# Designing a minibinder against CheX

The target is the chemotaxis protein CheX from Oscillospiraceae.

Target sequence: MNTALPKDQLQEVLDRITREVTRESVGIQLAQGESSPGEDLCTVHIGFSQGFHSTLSLRADTAMLTRLTQSFIQEENVIPQDVEDVAKEYFNVLCGQISSALFQATKIASRFTVPAFQQGSFSPEDYQEQFVLSYADENNGSAQLVHFVPVTGEQPETGDTTQTNEEKRR

Starting binder: MTEMEELARQARELATTPLARRVIEKFGPLYEKQFRRLREHGLPLEEAIAQVFPPGSIMGNIIARKAEQ

This is the structural model for those sequences.
């Protein structure tokens, strides 16, 4: 229904790619845990369709995203817009790698939207269930990757004004 | 192989902000590995490019601007 992969294999792909991309791209080593972000957190989310149906969300302590941003642009003084820009791009890359890993496993390509960023938590208005992968970095920052399984027939929460790449689907 | 090297070279010429240059530097090896794997698994060139450089990403936007030239 959602993907060709069983739930356990899907979660393994999500976990492996998240840890690999984070380590390779920004040098942060994520360890699985049970902690969750505190009150000062930010969220980035993306809608997947076709081969993988999800609202995929990364929520993380603002301090953790700030450290990621400082490391990524190699500057100590960053502003909130820098954090938003870097977090969105990091999540774009992560989702691209996830999409590619799912294609390698299932041979069914997926598409995803541009990332949306907000301070505070995010949940779609409706979903069937959620699956949470929880991480901590070496500074005890917490992050969670959340896969929200969409309700059948529901449109993604993103707007409908953005042109898609589907114009060649005929 | 040379396909990704050429794209990366051209993207570096179009990267005008510190963030864009850092994206190319930090994610370049990941993009190259991902692209190679997708092509080896039979994904056509245009689809592999779109998956590696999704719409709205900094690299995706750079590539789109280059294609308009």
């Amino acid at each position: 229904m959602n993907t060709a992969l069983p739930k356990d294999q899907l979660q393994e792909v999500l976990d492996r790619i998240t840890r690999e991309v984070t380590r390779e791209s920004v040098g942060i080593q994520l360890a699985q845990g049970e902690s969750s972000p505190g009150e000062d957190l930010c969220t980035v989310h993306i809608g997947f369709s076709q081969g993988f149906h999800s609202t995929l969300s990364l929520r993380a302590d603002t301090a953790m995203l700030t450290r990621l941003t400082q490391s990524f642009i190699q500057e100590e003084n960053v502003i909130p817009q820098d954090v938003e820009d870097v977090a969105k791009e990091y999540f774009n890359v992560l989702c691209g790698q996830i999409s590619s890993a799912l294609f390698q496993a299932t041979k069914i390509a997926s598409r995803f939207t541009v990332p949306a960023f907000q301070q505070g938590s995010f949940s779609p208005e409706d979903y069937q269930e959620q699956f949470v992968l929880s991480y901590a970095d070496e500074n005890n920052g917490s992050a969670q990757l959340v896969h929200f399984v969409p309700v059948t027939g529901e449109q993604p929460e993103t707007g409908d004004t953005t042109q898609t790449n589907e114009e060649k689907r005929r | 192989m040379t396909e990704m090297e050429e794209l990366a070279r051209q993207a570096r010429e179009l990267a005008t902000t510190p963030l864009a240059r850092r994206v190319i530097e930090k994610f370049g090896p990941l993009y190259e590995k991902q692209f190679r794997r997708l092509r080896e698994h039979g994904l056509p060139l245009e689809e592999a490019i779109a998956q590696v450089f999704p719409p709205g990403s900094i690299m995706g936007n750079i590539i789109a601007r280059k294609a308009e030239q």

Every structure and binding outcome here comes from computation, and none from measurement.

## Around the target's Phe103 and Glu89

Would you expect p.His41Asn to loosen the binder's hold on the target? No, the predicted hold is about the same. In the binder's second helix, His41 rests against the target's Gln104, while Asn41 rests against Phe103. One contact seems to replace the other, and the starting design remains the baseline.

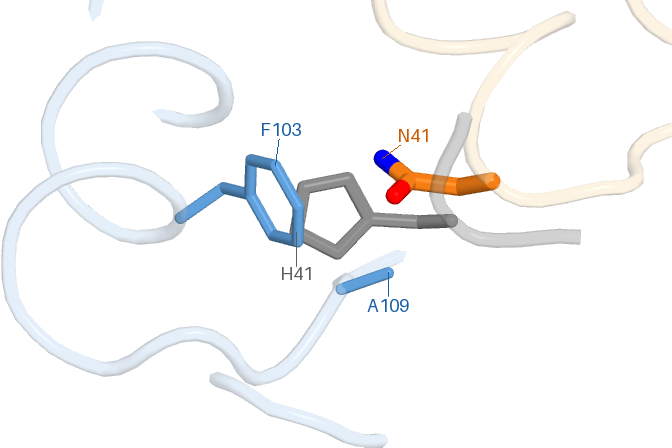
p.His41Asn near the target's Phe103 and Ala109, with the old side chain gray, the new one orange and target residues blue. Dashes in these pictures mark polar contacts in a single prediction; the text goes by what most predictions agree on, which may be fewer bonds.

Does the variant with p.Leu43Met and p.Pro55Glu weaken or strengthen the association? It strengthens the predicted association. Both positions lie in loops. Met43 lies against the target's Phe103, as leucine did, and Glu55, like proline, only grazes the target's Val114. The binder's Arg37 also gains contact with Gln104. Flexible methionine may fit the aromatic ring better, but neither substitution is tested alone. Both enter the baseline.

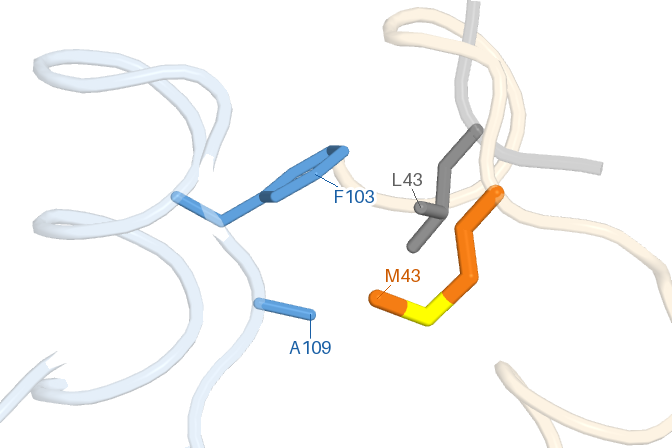
p.Leu43Met beside the target's Phe103 and Ala109.

Does p.Met59Glu strengthen binding? No, predicted binding stays about the same. Met59, in the binder's fourth helix, merely brushes the target's Glu89, and glutamate makes no lasting contact. The binder's Pro54 also loses touch with Asn92. These contacts apparently matter little, and the baseline stands.

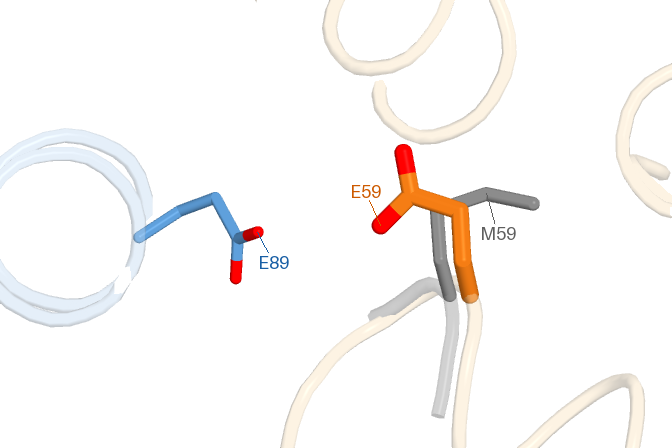
p.Met59Glu near the target's Glu89.

What consequence do p.Gln34Leu and p.Leu43Met's replacement by valine, p.Met43Val, have for binding? Predicted binding becomes weaker. Gln34, in the second helix, hydrogen-bonds to the backbone of the target's Gly96. Leucine keeps the contact but cannot make that bond, and the shorter Val43 no longer reaches Phe103. Meanwhile, the binder's Gln51 moves its hydrogen bond from the backbone of Ser110 to that of Phe112. Either substitution could be responsible, and neither is kept.

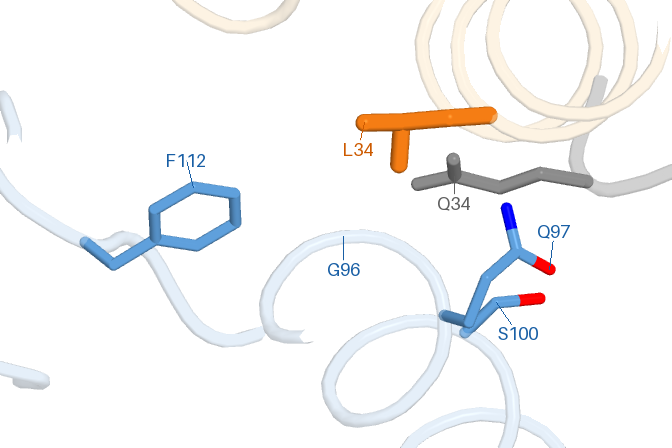
p.Gln34Leu with the target's Gly96, Gln97, Ser100 and Phe112.

## The Phe72 side and a binder loop

Keep or toss p.Arg22Ser with p.Gly56Thr? Toss, as predicted binding worsens. Ser22, in the second helix, still meets the target's Phe72, and the loop residue Thr56 sits more fully against Val114 than glycine did. The contacts don't explain the decline, though serine offers less surface than arginine, and threonine restricts a loop more than glycine.

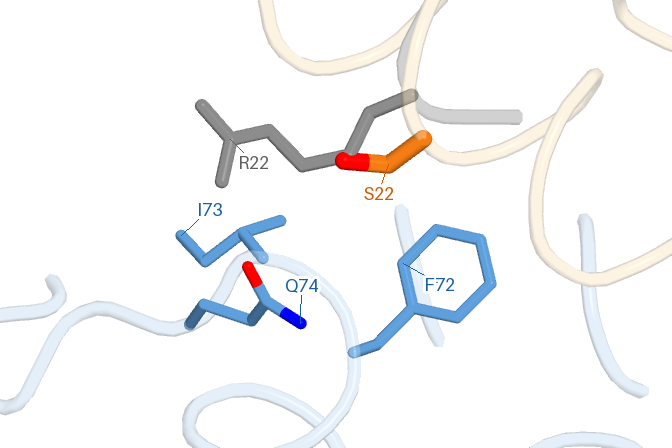
p.Arg22Ser beside the target's Phe72, Ile73 and Gln74.

Would you expect p.Lys26Tyr with p.Ser57Asp to loosen the hold? Yes, the predicted hold loosens. In the baseline, the binder's Lys26 leans on the target's Phe72, and Ser57 lightly touches Glu89 and Asn92. An aspartate near Glu89 could be repelled, but this candidate cannot be placed reliably on the target, so any explanation is tentative. It is dropped.

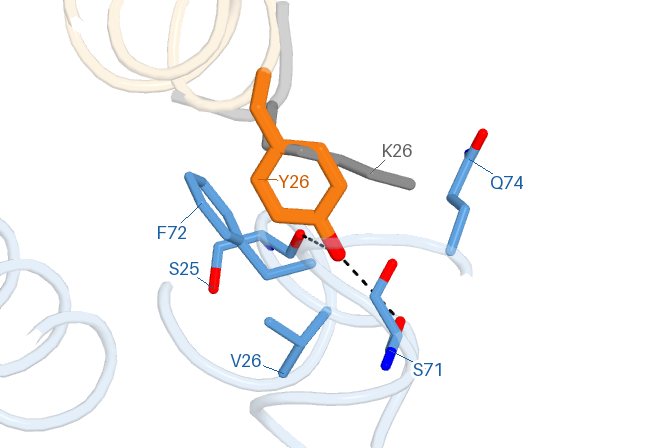
p.Lys26Tyr with the target's Ser25, Val26, Ser71, Phe72 and Gln74.

## Along the binder's second helix

Does the variant with p.Leu38Tyr and p.Glu40Asp weaken or strengthen the association? It strengthens the modelled association. Tyr38 keeps leucine's contacts with the target's Ser100 and Phe103 and adds a hydrogen bond to Ser99. A ring tipped with a hydroxyl suits this partly greasy, partly polar patch.

Elsewhere on the binder, Leu30 reaches Val21, Gln34 reaches Ser100, and Arg37 trades its Gln104 contact for a hydrogen bond to the Gln97 backbone. Position 40 has no stable target contact with either residue, so tyrosine is the likelier contributor, though it is not tested alone. Both substitutions join the baseline.

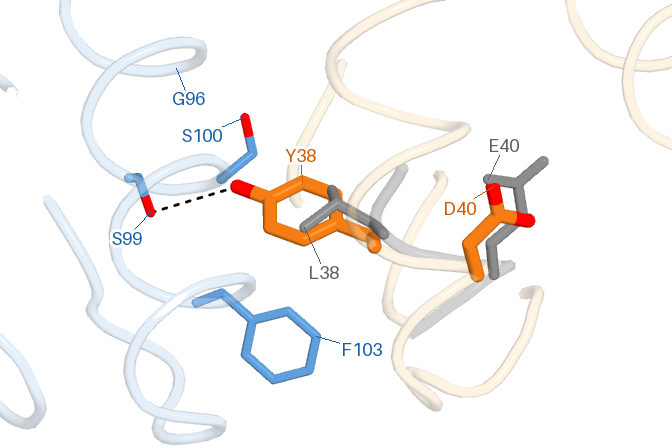
p.Leu38Tyr and p.Glu40Asp with the target's Gly96, Ser99, Ser100 and Phe103.

Does combining p.Phe27Asn and p.Tyr38Gln strengthen binding? No, predicted binding gets much weaker. The binder's Phe27 nestles among the target's Ser25, Phe72, Glu89, Tyr90 and Val93, whereas small, polar asparagine meets only Phe72. Gln38 loses all of tyrosine's contacts, and those just gained by Leu30, Gln34 and Arg37 disappear. A new salt bridge from the binder's Glu47 to Arg111 apparently cannot replace two buried rings. The baseline stays.

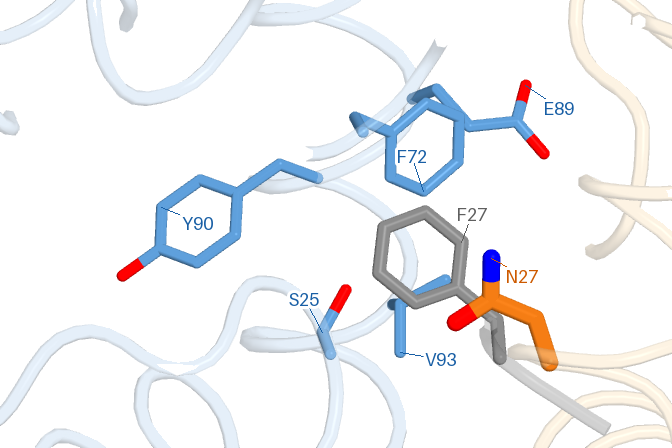
p.Phe27Asn among the target's Ser25, Phe72, Glu89, Tyr90 and Val93.

What consequence do p.Arg22Lys and p.Phe27Lys have for binding? Predicted binding becomes far weaker. Arg22 lies along the target's Phe72, Ile73 and Gln74, but Lys22 only skims Glu75. Lys27 hydrogen-bonds to the Ser25 backbone and touches Phe72, giving up the rest of phenylalanine's pocket. The binder shifts, forming salt bridges to the target's Arg111 and Asp85 while losing contacts at its own Lys26 and Leu30. A charged side chain probably fits this largely hydrophobic pocket poorly. Neither substitution is kept.

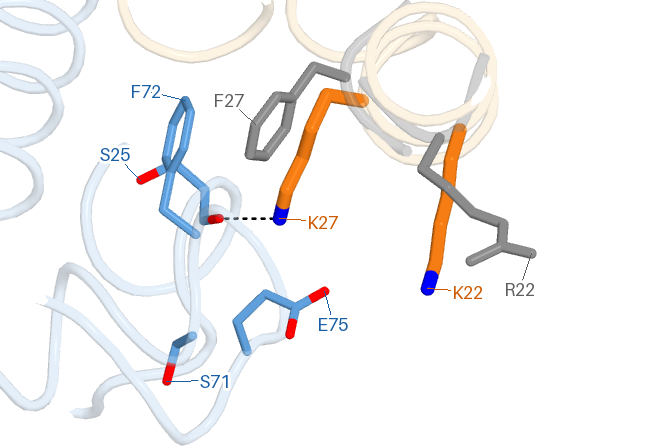
p.Phe27Lys and p.Arg22Lys with the target's Ser25, Ser71, Phe72 and Glu75, the old binder laid onto the new pose.

Keep or toss p.His41Arg with p.Gly42Arg? Toss, as predicted binding worsens sharply. His41 now touches the target's Phe103, Gln104 and Lys107, while Arg41 meets Phe103 and Ala109. Arg42, in the following loop, loses even glycine's faint contact with Phe103. The Glu47 bridge to the target's Arg111 returns, and the binder's Leu30, Gln34 and Arg37 again lose contacts. Added positive charge near Lys107, or the loss of a flexible glycine, may unsettle the helix's fit.

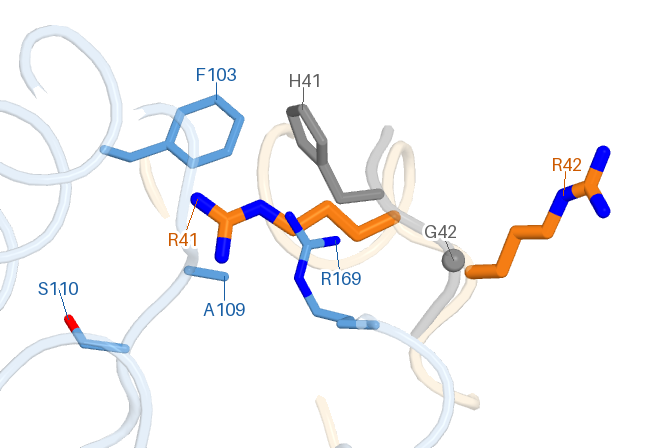
p.His41Arg and p.Gly42Arg with the target's Phe103, Ala109, Ser110 and Arg169, the old binder laid onto the new pose.

Would you expect p.Val23Phe with p.Phe27Ile to loosen the hold? Yes, it loosens in the prediction. Phe23 keeps valine's contact with the target's Phe72 but loses Glu89. Ile27 also reaches only Phe72, which the binder's Arg22 no longer touches. Both new residues are hydrophobic, so shape seems to matter too: a ring one helical turn away does not fill the same pocket. The baseline is unchanged.

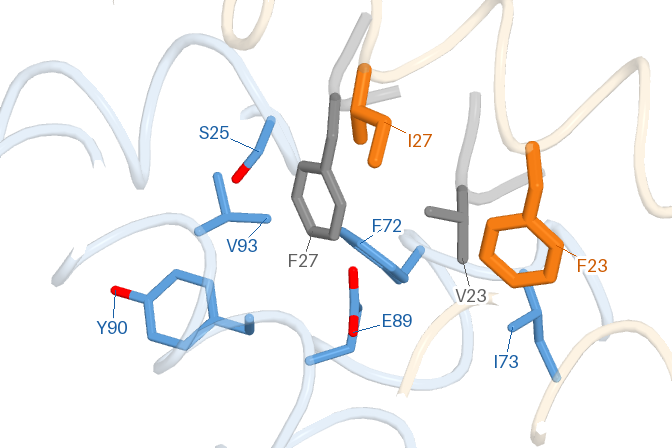
p.Phe27Ile and p.Val23Phe with the target's Ser25, Phe72, Ile73, Glu89, Tyr90 and Val93.

## The edges of the interface

Does the p.Lys26Glu variant weaken or strengthen the association? It strengthens the predicted association. Both side chains lie against the target's Phe72. Elsewhere, the binder's Gln34 regains its hydrogen bond to the Gly96 backbone, while Tyr31 loses one to Glu89. These contacts offer no clear explanation, though glutamate might steady the binder's helix by pairing with Arg22, one turn away. This candidate becomes the baseline.

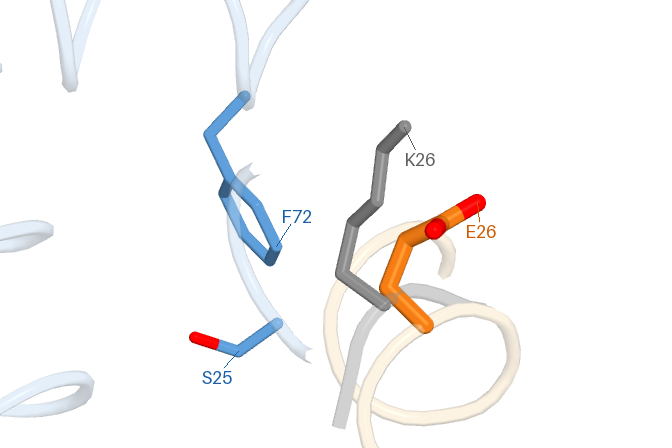
p.Lys26Glu beside the target's Ser25 and Phe72.

Does pairing p.Lys33Asn with p.Gln51Leu strengthen binding? No, predicted binding gets weaker. Lys33 forms a salt bridge with the target's Glu24, whereas neutral Asn33 hardly reaches Gln97. In the third helix, Leu51 rests on the target's Arg111 but cannot make glutamine's hydrogen bond to the Ser110 backbone. The binder's Leu30 and Arg37 lose contacts too, although Tyr31 bonds to Glu89 again. Losing the polar pairings is a plausible cause, and both substitutions are dropped.

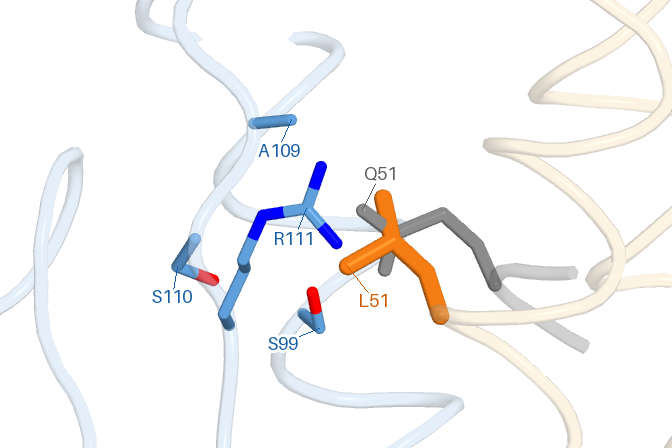
p.Gln51Leu with the target's Ser99, Ala109, Ser110 and Arg111.

What consequence does p.Glu26Arg have for binding? Predicted binding becomes weaker. Arginine keeps the contact with the target's Phe72 and even adds a hydrogen bond to the Ser71 backbone, so lost contacts are not the explanation. Glutamate now outperforms both lysine and arginine, suggesting that charge matters here more than an extra bond. Glu26 stays.

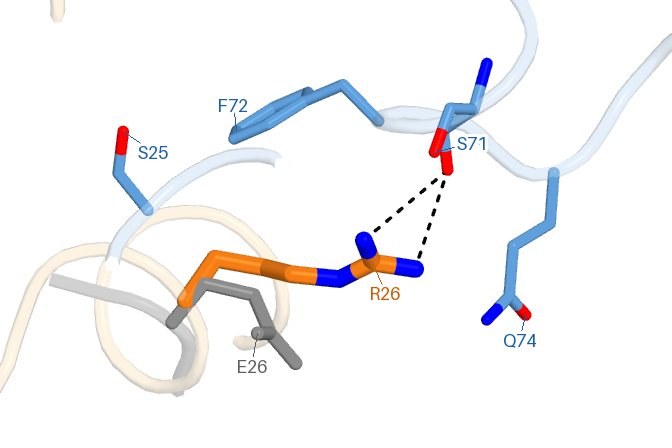
p.Glu26Arg with the target's Ser25, Ser71, Phe72 and Gln74.

Keep or toss p.Glu26Arg together with p.Ala50Ser? Toss, as modelled binding worsens. Arg26 still touches the target's Phe72 and this time bonds to the Ser25 backbone. The binder's Leu30 loses Ser25, and Tyr31 gains a bond to Glu89. Position 50, in the third helix, stays clear of the target with either residue. Arginine could account for the decline, since it causes one on its own.

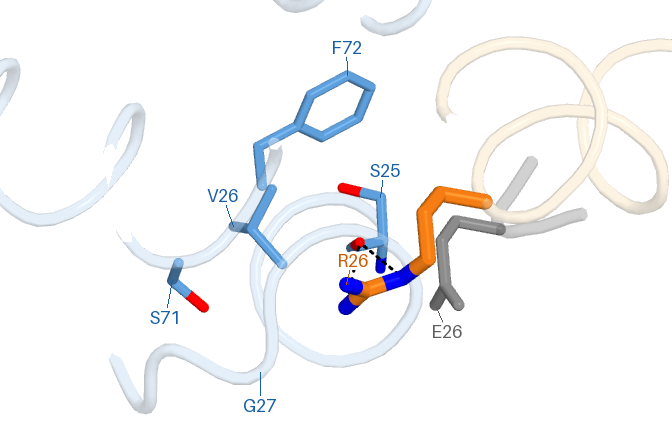
p.Glu26Arg with the target's Ser25, Val26, Gly27, Ser71 and Phe72.

Would you expect p.Glu26Arg with p.His41Asn to loosen the hold? Yes, the predicted hold loosens. Asn41 preserves histidine's contacts with the target's Phe103, Gln104 and Lys107, and Arg26 again touches Phe72 and bonds to the Ser71 backbone. The binder's Arg22 and Tyr31 gain hydrogen bonds, while Gln34 loses its bond to Gly96. Asn41 was neutral earlier, so arginine is the likelier cause. The baseline stands.

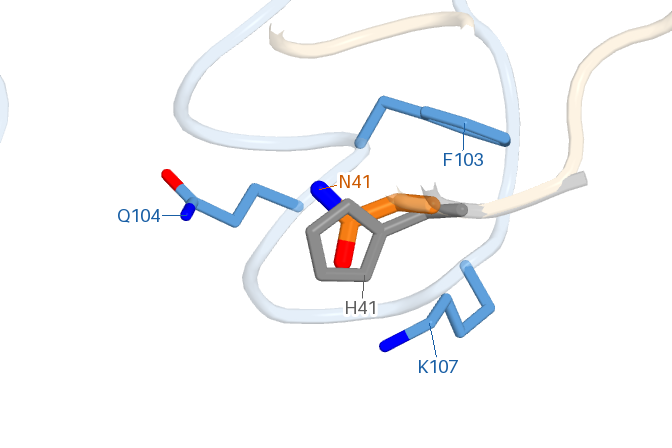
p.His41Asn beside the target's Phe103, Gln104 and Lys107.

## The whole interface

The best design carries p.Lys26Glu, p.Leu38Tyr, p.Glu40Asp, p.Leu43Met and p.Pro55Glu. It is predicted to bind far better than the start, with a confidently modelled interface.

Final binder: MTEMEELARQARELATTPLARRVIEEFGPLYEKQFRRYRDHGMPLEEAIAQVFPEGSIMGNIIARKAEQ

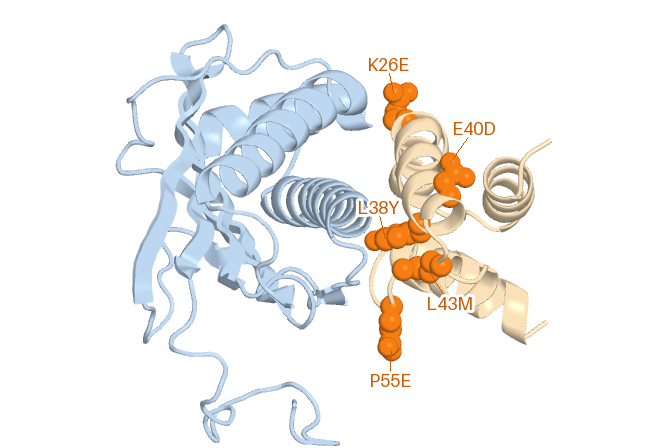
The final complex, with the target pale blue, the binder pale orange and side chains that differ from the start as orange spheres.

The predictions favor a binder whose second helix spans the target's Phe72 and Phe103 patches. At the first, binder Phe27 fills the pocket by Phe72 and Val93, supported by Arg22, Val23 and Leu30, with glutamate preferred at 26. At the second, the favored design has a hydrogen-bonding aromatic at 38, histidine at 41 (asparagine seems tolerated) and a long hydrophobic side chain at 43. Polar binder residues complete the fit: Lys33 pairs with the target's Glu24, while Gln34, Arg37 and Gln51 bond to its backbone.

The predictions disfavor positive charge at binder position 26 and paired arginines at 41 and 42. They also argue against replacing Phe27 or putting leucine at 34 or 51, although those changes appear only alongside others. Extra salt bridges or hydrogen bonds do not by themselves improve predicted binding, particularly when the aromatic contacts are lost.